Q: The target is a DUF4296 domain-containing protein: MTISFRKWFMLACAGIVSLSFTGCDDKNKEQNYLYTIGIEDYQYSSVGSGIDLFGPLTYLESLKIPSNLSVTSTNREDADAQAVARFDTEMAKIDADRLNTYSHYYFRYVLTSVERQQTIAQKEFGTK

The starting binder is a nanobody: EVQLVESGGGLVQAGGSLRLSCVASGITISDGLLAWYRQPPGNERDWVATIFGNLLLYADSVKGRFTVSRDNAKNTLYLQMNSLEPEDTATYYCWDHSNDIWGQGTLVTVSS

Backbone model:
């Protein structure tokens, strides 16, 4: 005995219906799944002369990679898959030839589920 | 139109703490590369700390004593300064790399 969302749930919850009323707000609804994209284990050592103060960071800033993602889905596995696909698209902005103008760098971009505080994707750049 | 405004400086005894604020207007700082610099009296500006997303970097002279942070809802950059020493006496500036914009600075004086 299931009747769906706000008005739907009120009918299901108010009427003589068999579905659990603790489930009036159930998993059939679309939800926002939140993720972060961030840098971990950043290392940079300038070898040459010049004012290379922040190394790759100034290039990375120019790419406008977002720090936060929101995915709307009724299914966490689908939301994770969409977040990974978006992460891969953002990582593709990073041009290896441009990074190779810097020396002695390493960093790792990490996609993290906010709800679970769990890494779901990552990509390494450079060498330790 | 685009402004960075520092505040929170003042006179403090050695060993004390201060929190500096840098309020941005006309730009959004949430994903930007931002930094704190300081200029001791009669000297050049020195780098203090950088924030880029979740990444925090510090000059060796301030590691373990200073913490940079950002409140995106308030569009504000912070510098928490603990265990202050007389050598920390300087005018502190925030800087936005993307726009090459500096604040007007806030003076910190640490007395012995």
């Amino acid at each position: 005995m299931t009747i769906s969302f706000r008005k739907w749930f009120m009918l299901a919850c108010a009427g003589i219906v068999s579905l659990s009323f603790t489930g009036c707000d159930d998993k059939n609804k679309e939800q926002n799944y939140l993720y972060t994209i961030g840098i971990e284990d950043y290392q940079y050592s300038s070898v040459g002369s010049g004012i290379d103060l922040f190394g790759p960071l100034t290039y990375l800033e120019s790419l406008k990679i977002p720090s936060n993602l929101s995915v709307t889905s009724t299914n966490r596995e689908d939301a994770d898959a969409q977040a990974v696909a978006r992460f891969d698209t953002e990582m593709a902005k990073i041009d290896a030839d441009r990074l190779n103008t810097y020396s002695h760098y390493y960093f790792r971009y990490v996609l993290t589920s906010v709800e679970r505080q769990q890494t779901i994707a990552q990509k390494e750049f450079g060498t330790k | 139109e685009v402004q960075l405004v520092e505040s929170g400086g003042g006179l403090v005894q050695a060993g004390g703490s201060l929190r500096l604020s840098c309020v941005a207007s006309g730009i959004t700082i949430s994903d930007g590369l931002l930094a704190w610099y300081r200029q001791p009296p009669g000297n050049e500006r020195d780098w203090v700390a950088t924030i880029f997303g979740n990444l925090l970097l510090y000059a060796d002279s301030v590691k373990g004593r200073f913490t940079v942070s950002r409140d995106n809802a308030k569009n504000t950059l912070y510098l928490q300064m603990n265990s202050l020493e007389p050598e920390d006496t300087a005018t502190y500036y925030c800087w936005d790399h993307s726009n090459d914009i500096w604040g007007q600075g806030t003076l910190v004086t640490v007395s012995s």

Where do they meet?

A: With each chain numbered sequentially, binder Leu33 and Phe52 cover a target helix around Leu57 and Glu61, and binder Trp47, Thr50 and Trp95 gather around target Phe54. Binder Leu55 and Leu57 lie against target Tyr42. Binder Asp31, Asn54 and His97 hydrogen-bond to the target's Ser67, Ile39 backbone and Glu61, respectively. Every structure and binding outcome here is computed, not measured.

Q: What is the verdict on L33M in CDR1: tighter, looser or the same binding?

A: Looser, as predicted. Methionine keeps the backbone hydrogen bond to target Glu61 and most of the packing, but loses target Thr58. Branched leucine may fill this spot better.

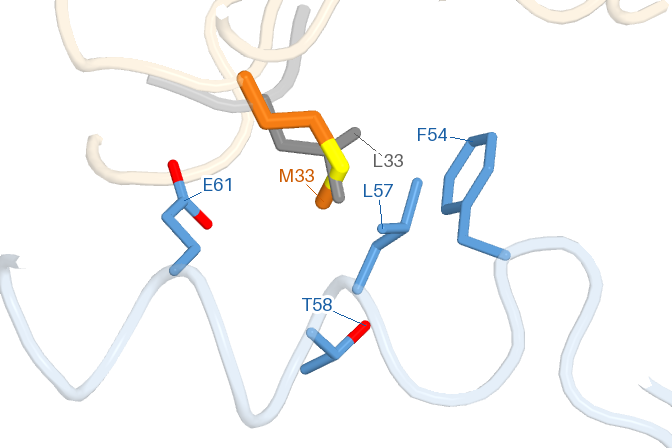
L33M beside target Phe54, Leu57, Thr58 and Glu61, with the old side chain gray, the new one orange and target residues blue. These views use one predicted model apiece and draw its polar contacts as dashes; the description keeps to bonds found in a majority of the models.

Q: Would L33W be a step backward?

A: Yes, predicted binding worsens. Tryptophan reaches the same target residues, but the pose shifts and the backbone bond to target Glu61 disappears. Binder Trp95 leaves target Phe54 and binder His97 leaves target Thr58, suggesting that the ring is too bulky.

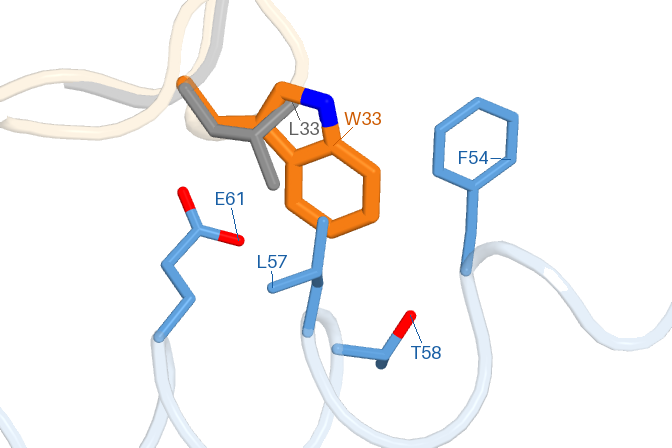
L33W near target Phe54, Leu57, Thr58 and Glu61, with the old binder laid onto the new pose.

Q: Is the variant with T28I, F52L, H97F and S98G affinity-enhancing, affinity-reducing or neutral?

A: Strongly affinity-reducing, in the prediction. In CDR2, Leu52 misses target Ile39 and Leu60, which the ring reaches. In CDR3, Phe97 cannot make histidine's hydrogen bond to target Glu61, and binder Leu33 loses its bond there too. Binder positions 28 and 98 have little or no contact either way. No single mutation can take the blame.

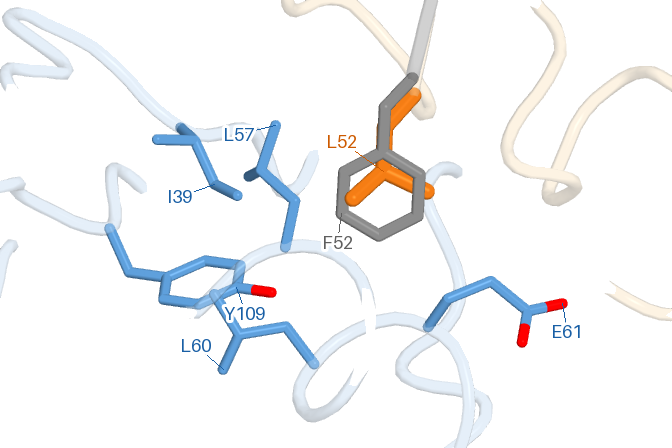
F52L among target Ile39, Leu57, Leu60 and Glu61.

Q: True or false: G53L would boost affinity.

A: False; predicted affinity stays about level. Glycine has no stable contact, while leucine reaches from CDR2 to target Ile39 and Ser67. Binder Leu57 comes away from target Tyr42, however, which may cancel the gain.

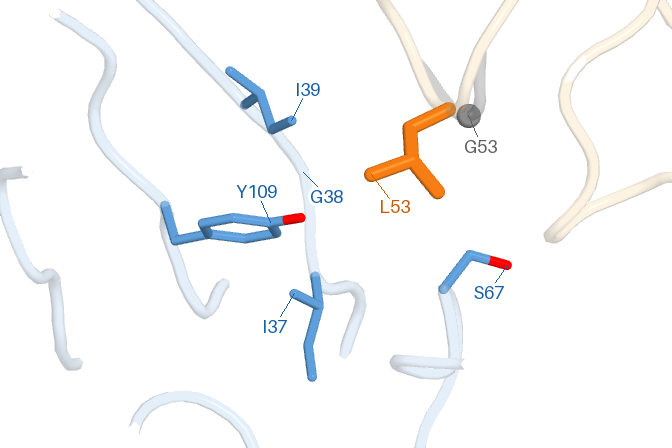
G53L near target Ile37, Gly38, Ile39 and Ser67.

Q: Tighter, looser or the same with D31Q, F52R, L55Y and H97Y?

A: Far looser, by prediction. The variant has no reliable placement, so its contacts are unknown. It replaces two hydrogen-bonding residues and puts a charge where binder Phe52 meets a largely hydrophobic patch, either of which could hurt.

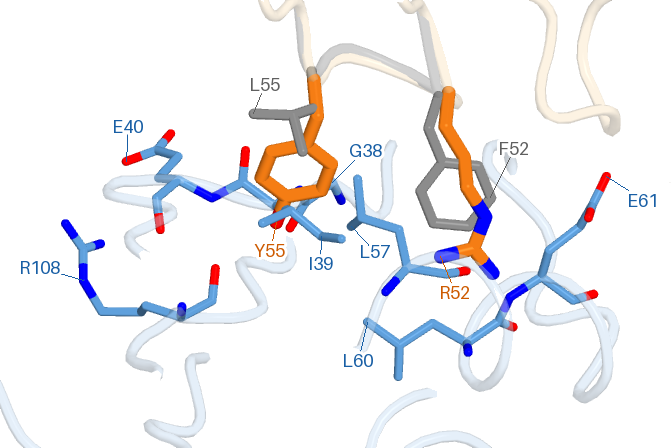
F52R and L55Y near target Ile39, Leu57, Leu60 and Glu61, with the variant laid onto the earlier pose.

Q: Would L55W alone set the binder back?

A: Yes, modelled binding worsens sharply, and no trustworthy pose emerges. Leucine here sits against target Tyr42 and Leu57, where there may be no room for tryptophan's double ring.

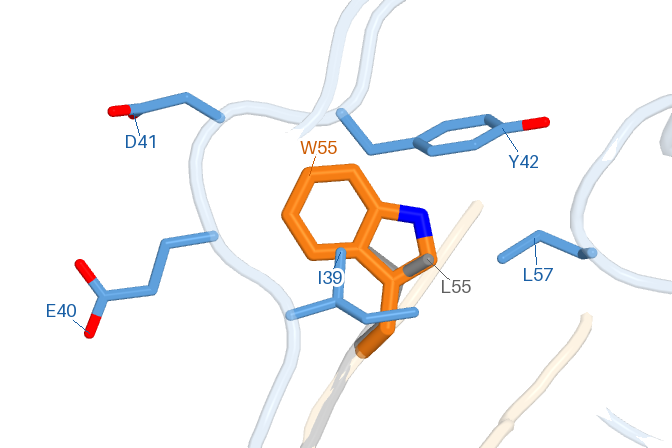
L55W near target Ile39, Tyr42 and Leu57.

Q: How would you classify F52L, L56T, H97F and S98R together?

A: Affinity-reducing, as computed. Binder Arg98 gains a salt bridge and a hydrogen bond with target Glu61, which serine only grazes, but sits near the like charge of target Lys64. Binder Leu52 again misses target Ile39 and Leu60, and positions 33 and 97 lose their bonds to Glu61. Binder position 56 stays out of contact. The new salt bridge apparently cannot cover the losses.

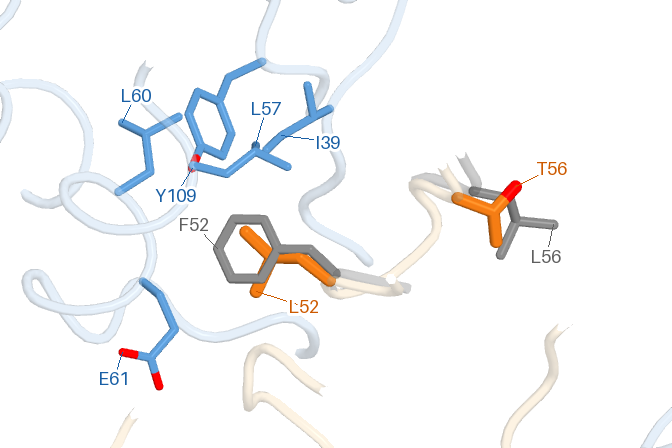
F52L and L56T, with target Ile39, Leu57, Leu60 and Glu61.

Q: True or false: G53I would raise affinity.

A: True, predicted affinity goes up, and this becomes the working design. Isoleucine adds packing against target Ile39 and Ser67. Leucine reaches both without a benefit, so the difference may lie in shape: isoleucine branches nearer the backbone and may fit the loop better.

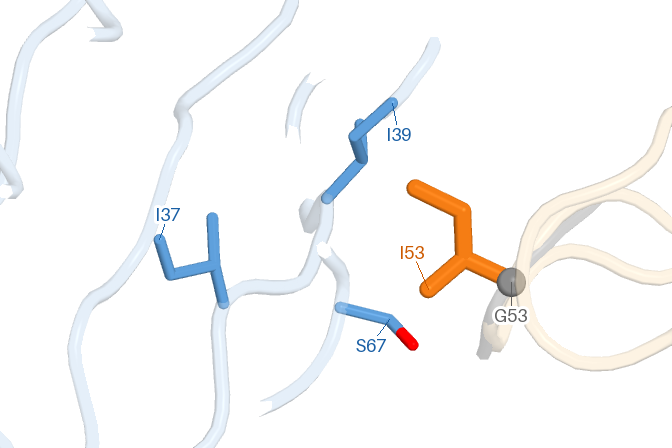
G53I beside target Ile37, Ile39 and Ser67.

Q: What is the verdict on adding S30Q, L55V, L57I and W95K?

A: Tighter, in the prediction, and all four join the working design. Binder Ile57 rests against target Tyr42, Tyr44 and Phe54, where the preceding design's leucine makes only glancing contact. Binder Val55 retains target Ile39, Tyr42 and Leu57, while binder Gln30 stays peripheral.

Binder Lys95 gives up target Phe54, but binder His97 moves there from target Thr58. Target Glu61 gains a hydrogen bond from binder Ser98, loses the one from binder Leu33, and is no longer near the like charge of binder Asp96. Better packing and less repulsion are plausible reasons, though no mutation is isolated.

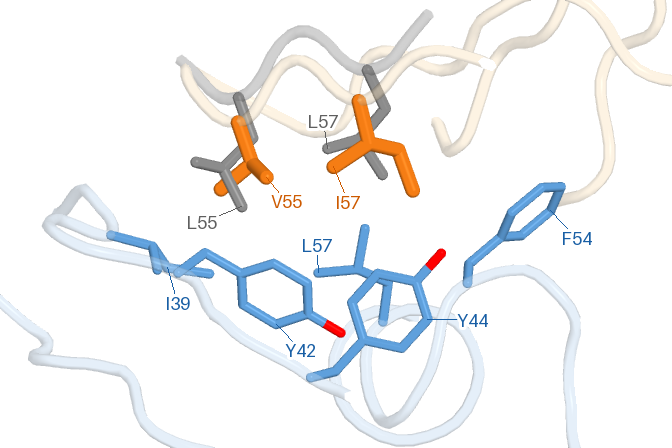
L55V and L57I against target Ile39, Tyr42, Tyr44, Phe54 and Leu57.

Q: Would L33F be a step backward from there?

A: Yes, binding is expected to worsen. Phenylalanine touches the same four target residues as leucine, so the contacts don't explain it. With methionine and tryptophan also falling short, leucine's shape seems to matter.

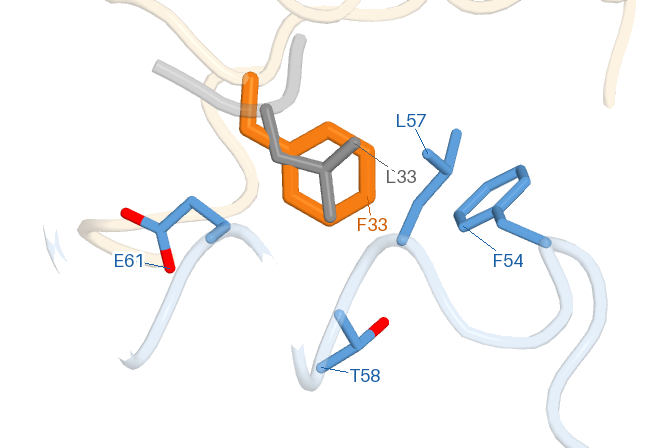
L33F beside target Phe54, Leu57, Thr58 and Glu61.

Q: Do D31T, F52I, N54I and I57R together enhance affinity, reduce it or leave it alone?

A: They greatly reduce predicted affinity, and the pose is too uncertain to read. The binder loses the Phe52 ring and the polar side chains of Asp31 and Asn54, and gains a charge where Ile57 meets three target aromatics. Any of these could contribute.

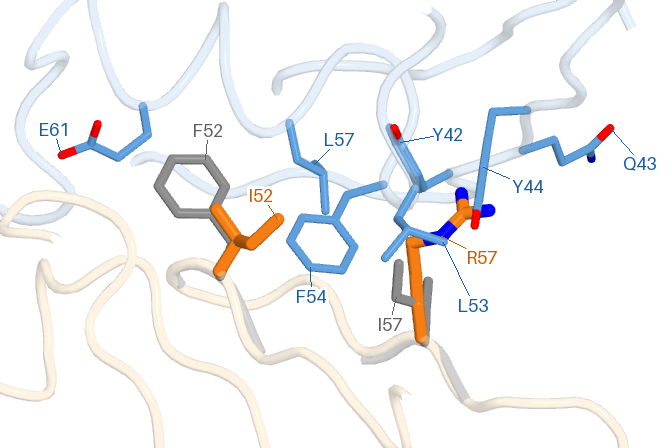
F52I and I57R near target Tyr42, Tyr44, Phe54 and Leu57, with the variant laid onto the earlier pose.

Q: True or false: L33F, A35M, F52M and S98A would boost affinity.

A: False; computed affinity falls steeply. Binder Met35 contacts target Phe54 more fully than alanine does, but binder Met52 misses target Ile39 and Leu60, and binder Ala98 lacks the hydroxyl to bond with target Glu61. L33F costs less alone, so the other mutations probably add to the damage.

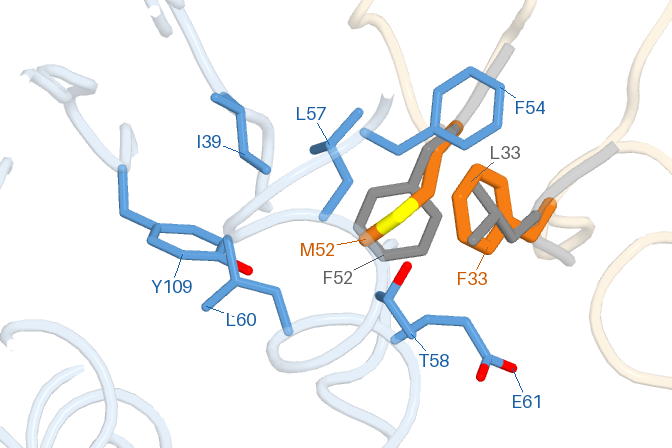
L33F and F52M among target Ile39, Phe54, Leu57, Leu60 and Glu61.

Q: And A35S: tighter, looser or the same?

A: About the same, as modelled. Both small CDR1 side chains only brush target Phe54. Binder Leu33 loses its contact with that ring, at no evident cost.

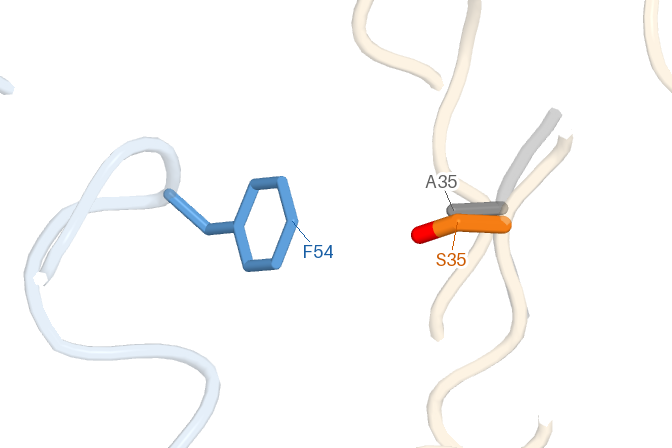
A35S beside target Phe54.

Q: Would F52Y be a step backward?

A: No, the prediction is more like standing still. Tyrosine preserves the ring's contacts with target Ile39, Leu57, Leu60 and Glu61, and its hydroxyl brings no apparent advantage.

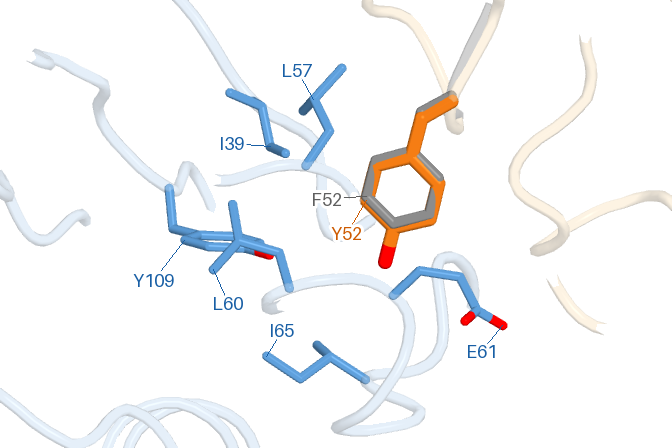
F52Y among target Ile39, Leu57, Leu60 and Glu61.

Q: Which class does F52V fall into?

A: Affinity-reducing, by prediction. Valine keeps target Leu57 and Glu61 but loses Ile39 and Leu60. Binder Ile53 picks those two up while leaving target Ser67, and binder Leu33 and Ile57 lose target Leu57 and Tyr44, respectively. Together with the tyrosine result, this suggests that the patch needs an aromatic ring's reach.

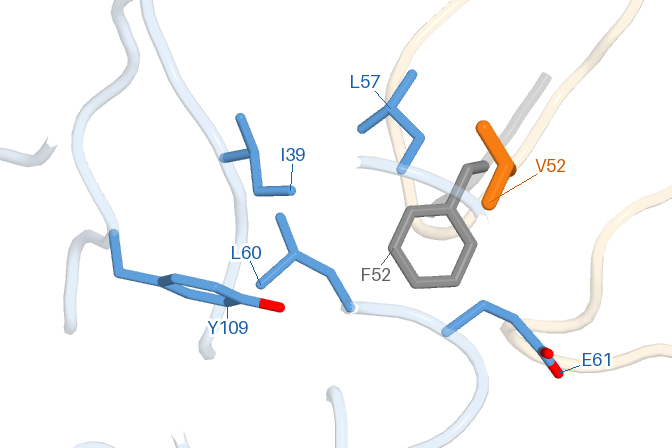
F52V among target Ile39, Leu57, Leu60 and Glu61.

Q: True or false: I53V, N54D, V55T and I57L would improve affinity.

A: False; predicted affinity drops a long way. Binder Val53 only skims target Ser67, and binder Thr55, Leu57 and Leu33 lose target Ile39, Tyr44 and Thr58, respectively. Binder Asp54 keeps the bond to the target's Ile39 backbone but adds a charge. Each mutation looks conservative, yet the small losses may accumulate.

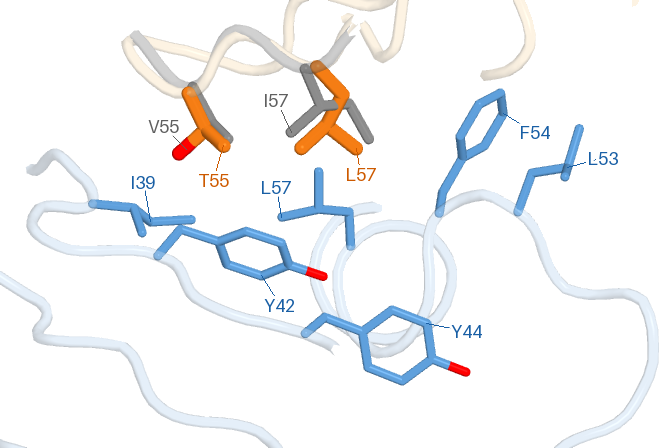
I57L and V55T near target Ile39, Tyr42, Tyr44 and Phe54.

Q: Which design comes out best overall?

A: The one carrying S30Q, G53I, L55V, L57I and W95K. It is predicted to bind better than the start, with a confidently modelled interface: EVQLVESGGGLVQAGGSLRLSCVASGITIQDGLLAWYRQPPGNERDWVATIFINVLIYADSVKGRFTVSRDNAKNTLYLQMNSLEPEDTATYYCKDHSNDIWGQGTLVTVSS

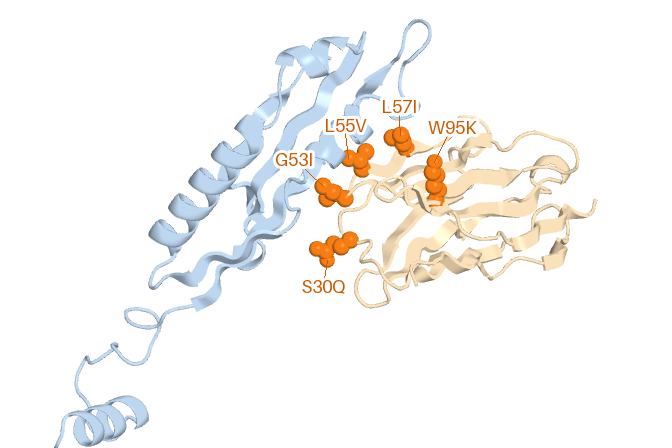
The final complex, with the target pale blue, the binder pale orange and side chains that differ from the start as orange spheres.

Q: What does this target want from a binder?

A: The predictions favor closely fitted hydrophobic side chains: leucine at binder position 33 against the target helix, and phenylalanine or tyrosine at 52 to reach target Ile39 and Leu60. They favor isoleucine at binder 53, beside target Ser67. Binder Val55 and Ile57, supported only as part of a group, cover the patch around target Tyr42, while binder Trp47, Thr50 and His97 surround target Phe54.

Around that core, the favored design has hydrogen bonds from binder Asp31, Asn54 and Ser98 to the target's Ser67, Ile39 backbone and Glu61. On the binder, the predictions argue against methionine or large rings at 33, nonaromatic residues at 52 and tryptophan at 55. With less certainty, since those mutations come in groups, they also disfavor arginine in the hydrophobic core.